# Side-chain replacements in a nanobody against a chagasin-domain protein

Target sequence: MPGSVWRITSPKANETLDGVLPIVGTADFRPEDVQFYKFELGMPRADNPNEFDWVTLGETRNTPVINGQMEWLYANGLPPGTYILRLILVQWDGNYVGQPYEVAFTIAR

Starting nanobody (VHH) sequence: QVQLQESGGGLVQAGGSLRLSCAASGSIVSKAVTTWYRQAPGKQREWVATMLNEEYMLYASSVEGRFTLSRDNAKNTVYLQMNSLKPEDTAVYYCNLVYKGVEYWGQGTQVTVSS

Co-folded model of the target and the binder:
Amino acid sequence: MPGSVWRITSPKANETLDGVLPIVGTADFRPEDVQFYKFELGMPRADNPNEFDWVTLGETRNTPVINGQMEWLYANGLPPGTYILRLILVQWDGNYVGQPYEVAFTIAR
Amino acid sequence: QVQLQESGGGLVQAGGSLRLSCAASGSIVSKAVTTWYRQAPGKQREWVATMLNEEYMLYASSVEGRFTLSRDNAKNTVYLQMNSLKPEDTAVYYCNLVYKGVEYWGQGTQVTVSS
Repeated sequence: MPGSVWRITSPKANETLDGVLPIVGTADFRPEDVQFYKFELGMPRADNPNEFDWVTLGETRNTPVINGQMEWLYANGLPPGTYILRLILVQWDGNYVGQPYEVAFTIAR
Repeated sequence: QVQLQESGGGLVQAGGSLRLSCAASGSIVSKAVTTWYRQAPGKQREWVATMLNEEYMLYASSVEGRFTLSRDNAKNTVYLQMNSLKPEDTAVYYCNLVYKGVEYWGQGTQVTVSS
């Protein structure tokens, strides 16, 4: 969709995370174009670290945000590994706007 | 001001079973991430299991296949069913719940597995 902007500003790519963290960034869109945005967490597969199981994180939201908190990341409940956090804008027909915005992060023990 | 209360601990023989409960004082269990930890004397707190949502549960390798998470949203309670218990499962078990960026902890419940 022309004019839609979506990105994650925090956490930053390839950070090692712990605790309960705000997800900060931008999901700027026209409500007539975008039904909601959501976050998904890519859970690494033990037998193939290049494959991920995608789990919806938190709730869907429909109010645009510019440089603000959009959701919570609960890193303290995740076992060690490399995960992907992604931001998705979903249109009224169910299709995605462009490509998800992705940030990889690590949980260390 | 949500409060968590663990229960269901006790003394059990190896090979036995216990079911731990974590009851919340508010209607937040269906929307929260719930994690069980345990701590044996002289050891660091150890992650046991996490319920990310009603469809996705994670288990430590030491308990996978023996422990099962479940919840009852009407009772605002999460359960940890512990089967085939071993002496190394002896610990205080803590329920952790995260909702809207706030982390809640119970006081813990003692599990003792005799050989």

The target was a proteinase inhibitor I42 chagasin domain-containing protein from Chloroflexota, possibly a single domain of it. All structures and binding outcomes here are computed predictions, with no measured affinities behind them. Residues are numbered sequentially along each chain, without an antibody numbering scheme.

The site had three parts in the starting model. Target strand residues M43, D53 and V55 and loop residue P79 met the binder's CDR2 residues L52, Y56 and L58 and framework W47. Target strand residues V20 and Y74 met the binder's V98 in CDR3, with V33 in CDR1 and the backbone of K100 also reaching Y74. In a helical stretch, target N76 formed hydrogen bonds with binder Y37 and E103, and target G77 with binder T50.

Each step made one replacement in the parent, the best design up to that point.

## 1. Y56F

Y56F reduced predicted binding. In the parent, this CDR2 tyrosine lay against target M43, D53 and V55 and hydrogen-bonded to D53. Phenylalanine keeps the ring but lacks the hydroxyl, which suggests that the polar tip was useful here. The variant could not be placed reliably on the target, so its contacts were unknown. The starting design remained the parent.

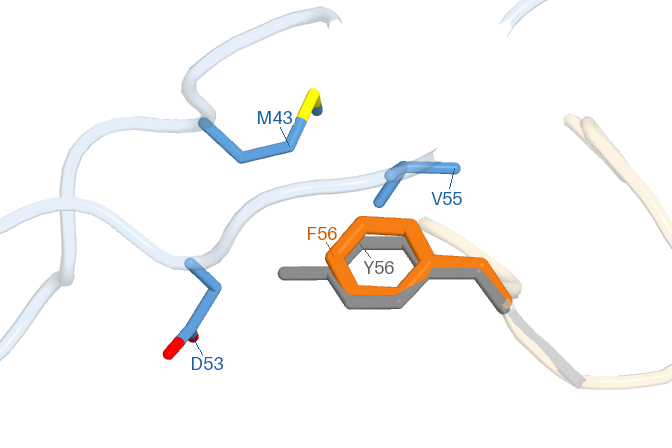
Y56F is shown with the old side chain in gray, the new one in orange, and target M43, D53 and V55 in blue. Dashes in these pictures mark polar contacts in a single prediction; some don't hold up in repeat predictions, and the text doesn't count them.

## 2. G101K

G101K made a far poorer predicted binder and was dropped. The CDR3 glycine had only grazed target V20, W72 and Y74, and the lysine variant gave no dependable model of the complex. Glycine can adopt backbone angles that other residues resist, so the loop may have needed that freedom to fit the site.

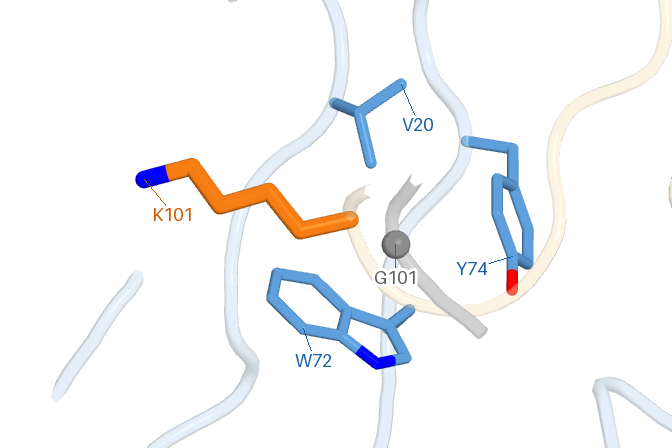
G101K is shown beside target V20, W72 and Y74.

## 3. Y56L

With Y56L, predicted binding was greatly reduced, and tyrosine stayed. Leucine is hydrophobic, but it offers neither the flat ring that had covered target M43, D53 and V55 nor a hydroxyl. The variant's binding position was uncertain. Since it fared worse than phenylalanine, the aromatic ring probably mattered in its own right.

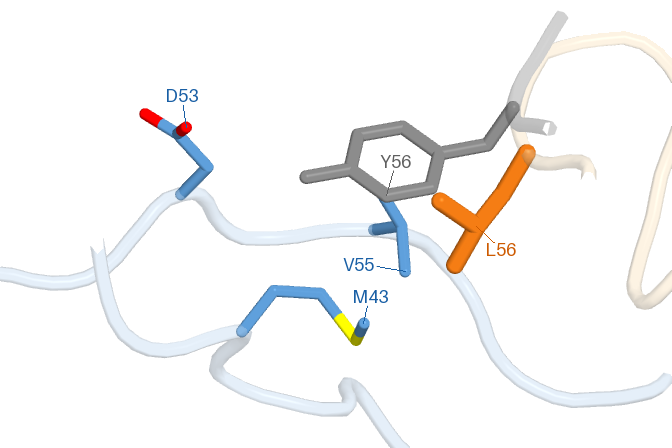
Y56L appears with target M43, D53 and V55.

## 4. T50H

The T50H variant was a much poorer predicted binder and was set aside. The CDR2 threonine had rested on target G77 and hydrogen-bonded to its backbone. A target glycine lets a partner approach the main chain closely, which suits a short hydroxyl-bearing side chain. The histidine ring may have been too bulky, although there was no trustworthy structure in which to check this.

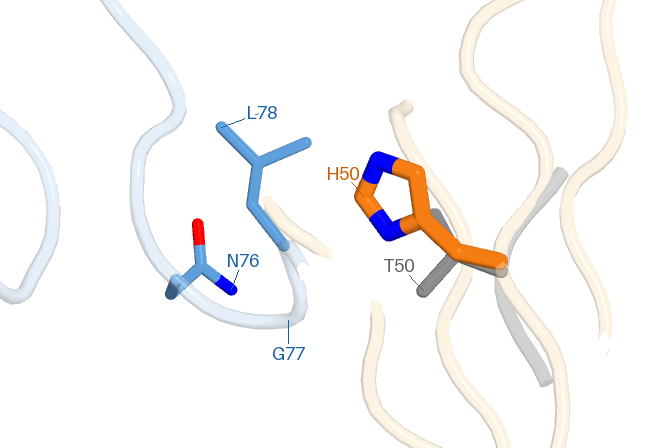
T50H is drawn next to target N76, G77 and L78.

## 5. L58P

Predicted binding was reduced by L58P, so the parent stood. The CDR2 leucine had spanned target M43 and P79, both nonpolar partners, whereas the proline variant had no well-defined placement. Proline has less reach and restricts the backbone, and either property could have contributed.

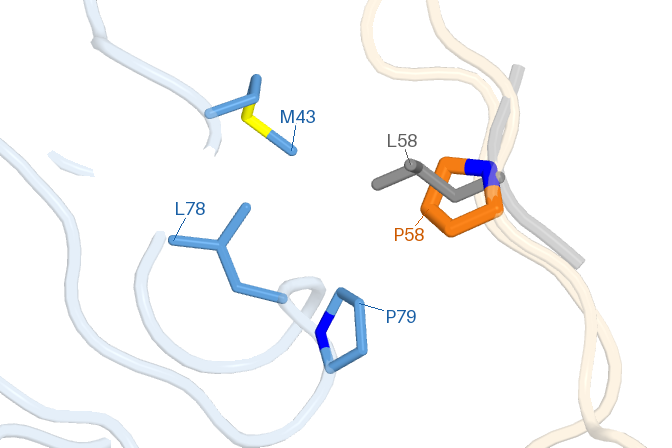
L58P is shown with target M43, L78 and P79.

## 6. L52M

L52M left predicted binding essentially unchanged. Leucine at this CDR2 position had touched target M43, while methionine leaned on target L78 instead. The backbone of binder K100 also gained a hydrogen bond to target W72. One hydrophobic contact appeared to substitute for another with no net benefit, and leucine was retained.

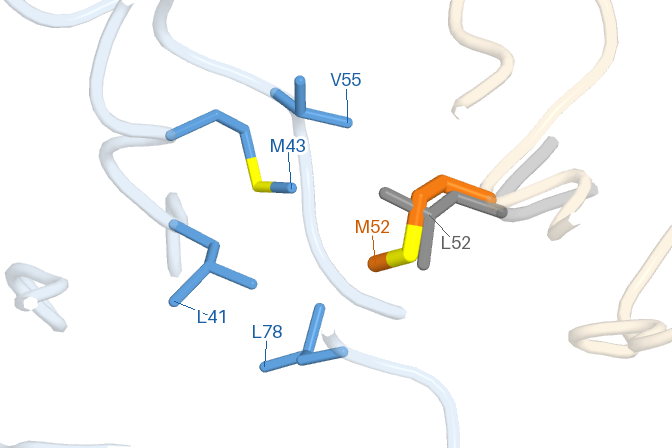
L52M appears among target L41, M43, V55 and L78.

## 7. G101Q

G101Q gave a poorer predicted binder and was not kept. Where glycine had brushed target V20, W72 and Y74, glutamine settled against W72. Binder K100 also gained contact with W72, and binder N53 formed a hydrogen bond to the backbone of target T56. These added contacts did not explain the loss, which may again have reflected the loop's preference for glycine.

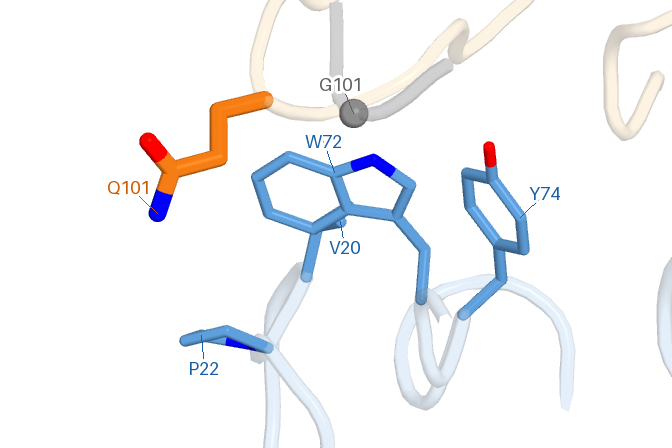
G101Q is drawn with target V20, P22, W72 and Y74.

## 8. V98L

V98L improved predicted binding, and this variant became the parent. The CDR3 valine had contacted target V20 and Y74. Leucine kept Y74 and reached N76 in place of V20, while the backbone of binder G101 gained a hydrogen bond to target Y74. Leucine is longer and branches one carbon farther from the backbone, which may have let CDR3 sit more comfortably against the tyrosine ring.

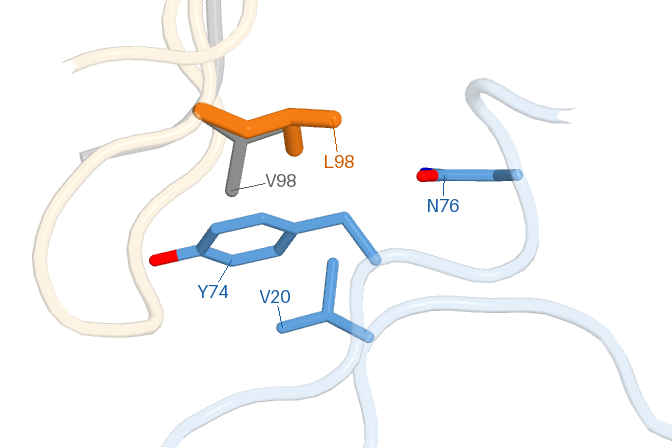
V98L is shown against target V20, Y74 and N76.

## 9. L58I

Adding L58I to the new parent made no appreciable difference to predicted binding. Isoleucine contacted target M43 and P79, just as leucine had. Elsewhere, binder L52 reached target V55, and binder N53 hydrogen-bonded to the backbone of target T56, without an overall gain. The patch seemed to accept either aliphatic shape, and the replacement was not carried forward.

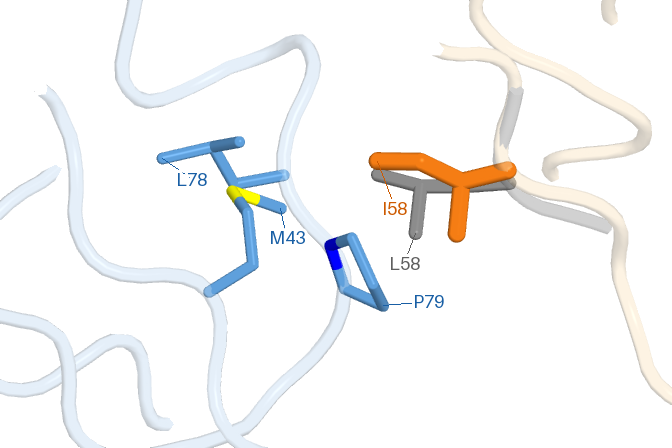
L58I appears beside target M43, L78 and P79.

## 10. L98I

L98I sharply reduced predicted binding, so leucine stayed. The parent's L98 had pressed against target Y74 and N76, but no convincing complex emerged with isoleucine. The two residues are isomers, which points to shape as the cause. Isoleucine branches next to the backbone, as valine does, and its extra carbon may have been hard to accommodate in that geometry.

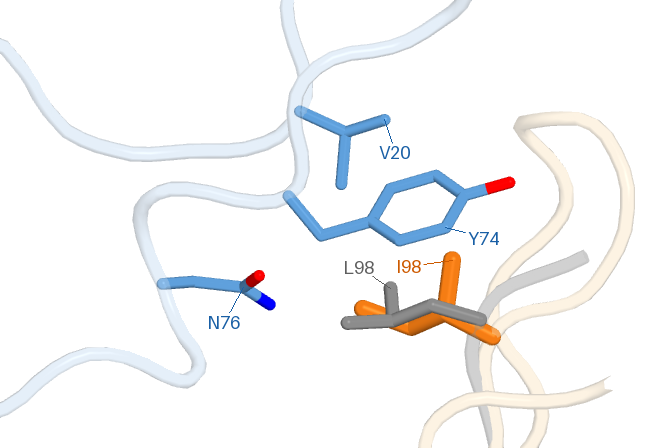
L98I is drawn with target V20, Y74 and N76.

## 11. L58G

The L58G variant was a poorer predicted binder and was discarded. Leucine's contacts with target M43 and P79 disappeared, and glycine made no consistent contact of its own. A new hydrogen bond from binder N53 to the backbone of target T56 evidently did not compensate. Together with the proline and isoleucine results, this suggested that position 58 needed enough nonpolar bulk to span the patch.

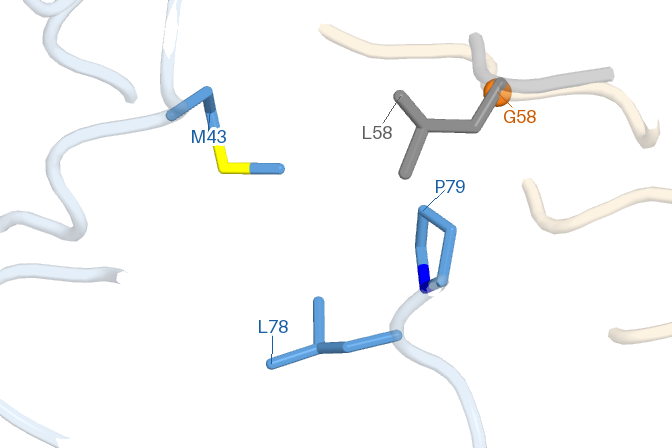
L58G is shown near target M43, L78 and P79.

## 12. L52V

Predicted binding was strongly reduced with L52V, and the parent was kept. In this parent, L52 lay against target M43 and L78, whereas valine only skimmed M43 and V55. Methionine had been tolerated here, so reach was a likely requirement, with valine too short to meet the hydrophobic surface fully.

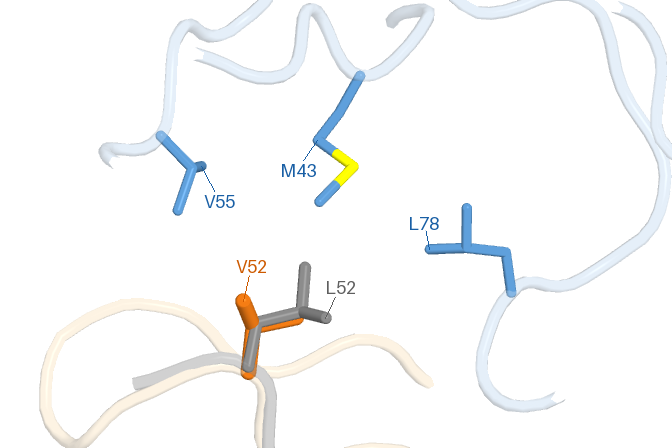
L52V appears with target M43, V55 and L78.

## 13. Y56F

Y56F, now made in the parent carrying V98L, again reduced predicted binding and was dropped. Phenylalanine contacted target M43, D53 and V55, exactly as tyrosine did. This parent's Y56 showed no hydrogen bond to D53, so the contacts did not account for the difference. The hydroxyl was favored in both backgrounds, but its value could not be assigned to that bond alone.

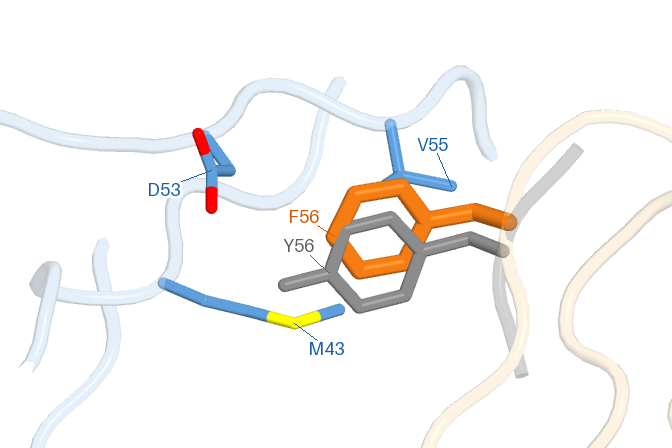
Y56F is drawn alongside target M43, D53 and V55.

## 14. Y56M

Y56M produced a far poorer predicted binder and was not adopted. Of the tyrosine's target partners, methionine kept V55 and lost M43 and D53. A flexible chain apparently could not cover the same area as a broad ring. This agreed with the leucine result, since both nonaromatic replacements cost more than phenylalanine did.

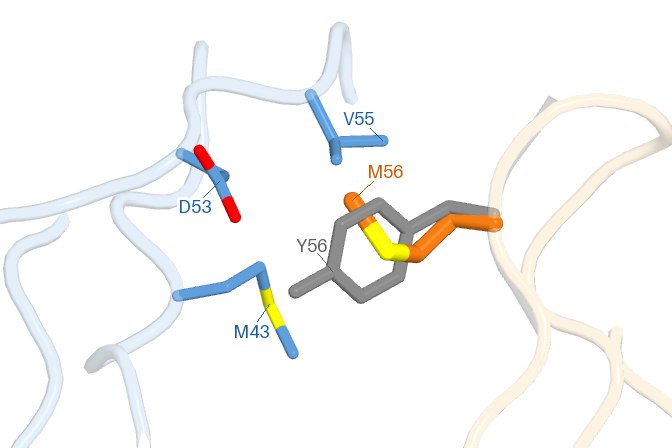
Y56M is shown next to target M43, D53 and V55.

## 15. V33I

With V33I, the design was a poorer predicted binder, and valine remained. Both side chains at this CDR1 position touched target Y74, so the contacts offered no explanation. The extra carbon may have crowded the space around the tyrosine.

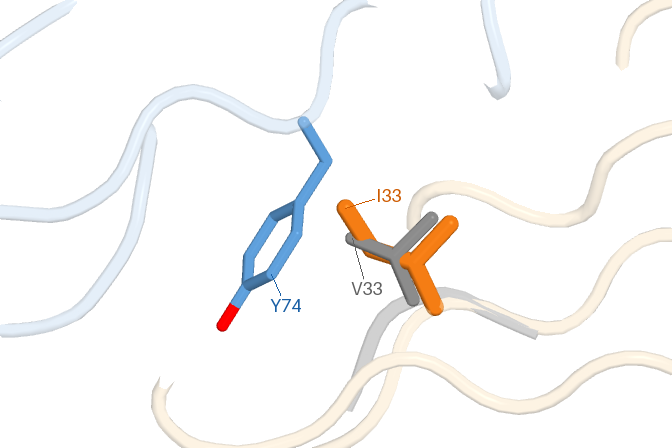
V33I appears beside target Y74.

## 16. G101S

G101S greatly reduced predicted binding and was rejected. In the parent, the backbone of G101 hydrogen-bonded to target Y74, while the serine variant could not be positioned with confidence. Small serine had now joined lysine and glutamine in faring worse than glycine. A backbone shape particular to glycine therefore seemed a likelier cause than side-chain size or charge alone.

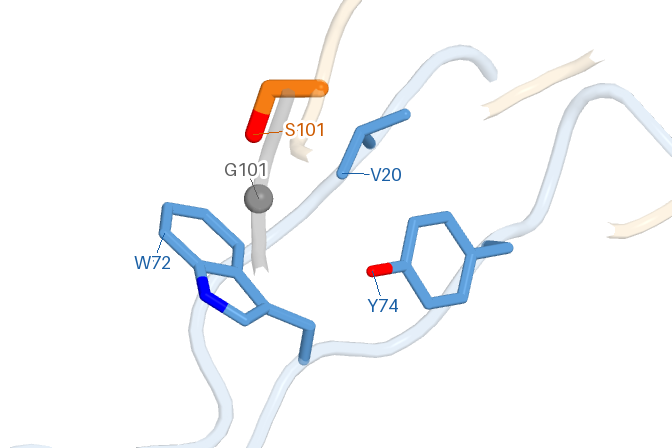
G101S is drawn with target V20, W72 and Y74.

## 17. L98F

L98F made a far better predicted binder, which became the parent. Leucine had contacted target Y74 and N76, whereas phenylalanine lay against V20, W72 and Y74. A large, flat, nonpolar ring plausibly suited this cluster of a valine and two aromatic residues.

The surrounding interface also shifted. Binder Y37 and N96 gained hydrogen bonds to target Y74, and binder L52 gained contact with target V55. Meanwhile, target Y74 lost its contact with binder V33 and its hydrogen bonds to the backbones of binder K100 and G101. The improvement may have come from this rearrangement as well as from the ring itself.

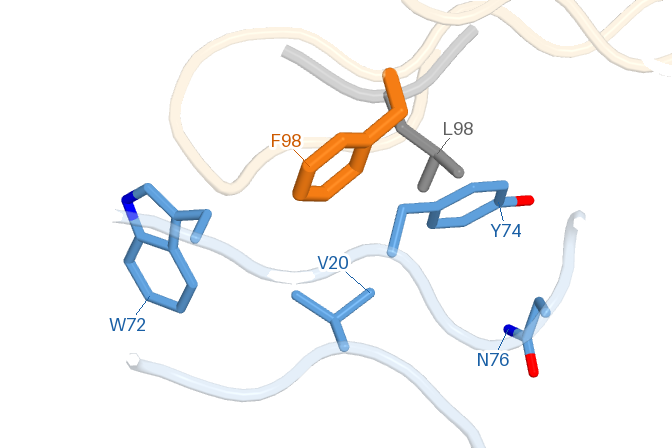
L98F is shown among target V20, W72, Y74 and N76.

## The resulting design

The best design came from step 17 and was a far better predicted binder than the starting nanobody. It differed only by V98F, reached through V98L and then L98F.

Final sequence: QVQLQESGGGLVQAGGSLRLSCAASGSIVSKAVTTWYRQAPGKQREWVATMLNEEYMLYASSVEGRFTLSRDNAKNTVYLQMNSLKPEDTAVYYCNLFYKGVEYWGQGTQVTVSS

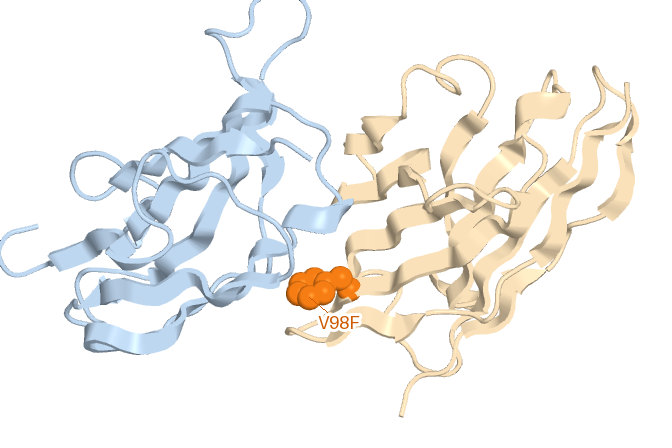
The whole final complex is shown with the target in pale blue, the binder in pale orange, and the side chain introduced by V98F as orange spheres.

## What this target wants from a binder

The predictions favored an aromatic ring at binder position 98, set against target V20, W72 and Y74. Phenylalanine did best, followed by leucine. In the final model, binder Y37, N96 and E103 all hydrogen-bonded to target Y74, with E103 also resting on V20 and Y74, and Y37 bonding to the backbone of target N76. Binder W47 lay on target P79. These four supporting residues were never varied, so their preferences remained untested.

In CDR2, the predictions favored tyrosine at 56, with both ring and hydroxyl, over target M43, D53 and V55. The neighboring hydrophobic surface called for nonpolar side chains with enough reach: leucine or methionine at 52, and leucine or isoleucine at 58. At 50, the small polar threonine suited the backbone of target G77.

The predictions argued against shortening binder residues 52 or 58, removing the ring at 56, or introducing histidine at 50, proline at 58, or isoleucine at 33 or 98. They also favored keeping glycine at 101, where every replacement tried reduced predicted binding, even one that added contacts.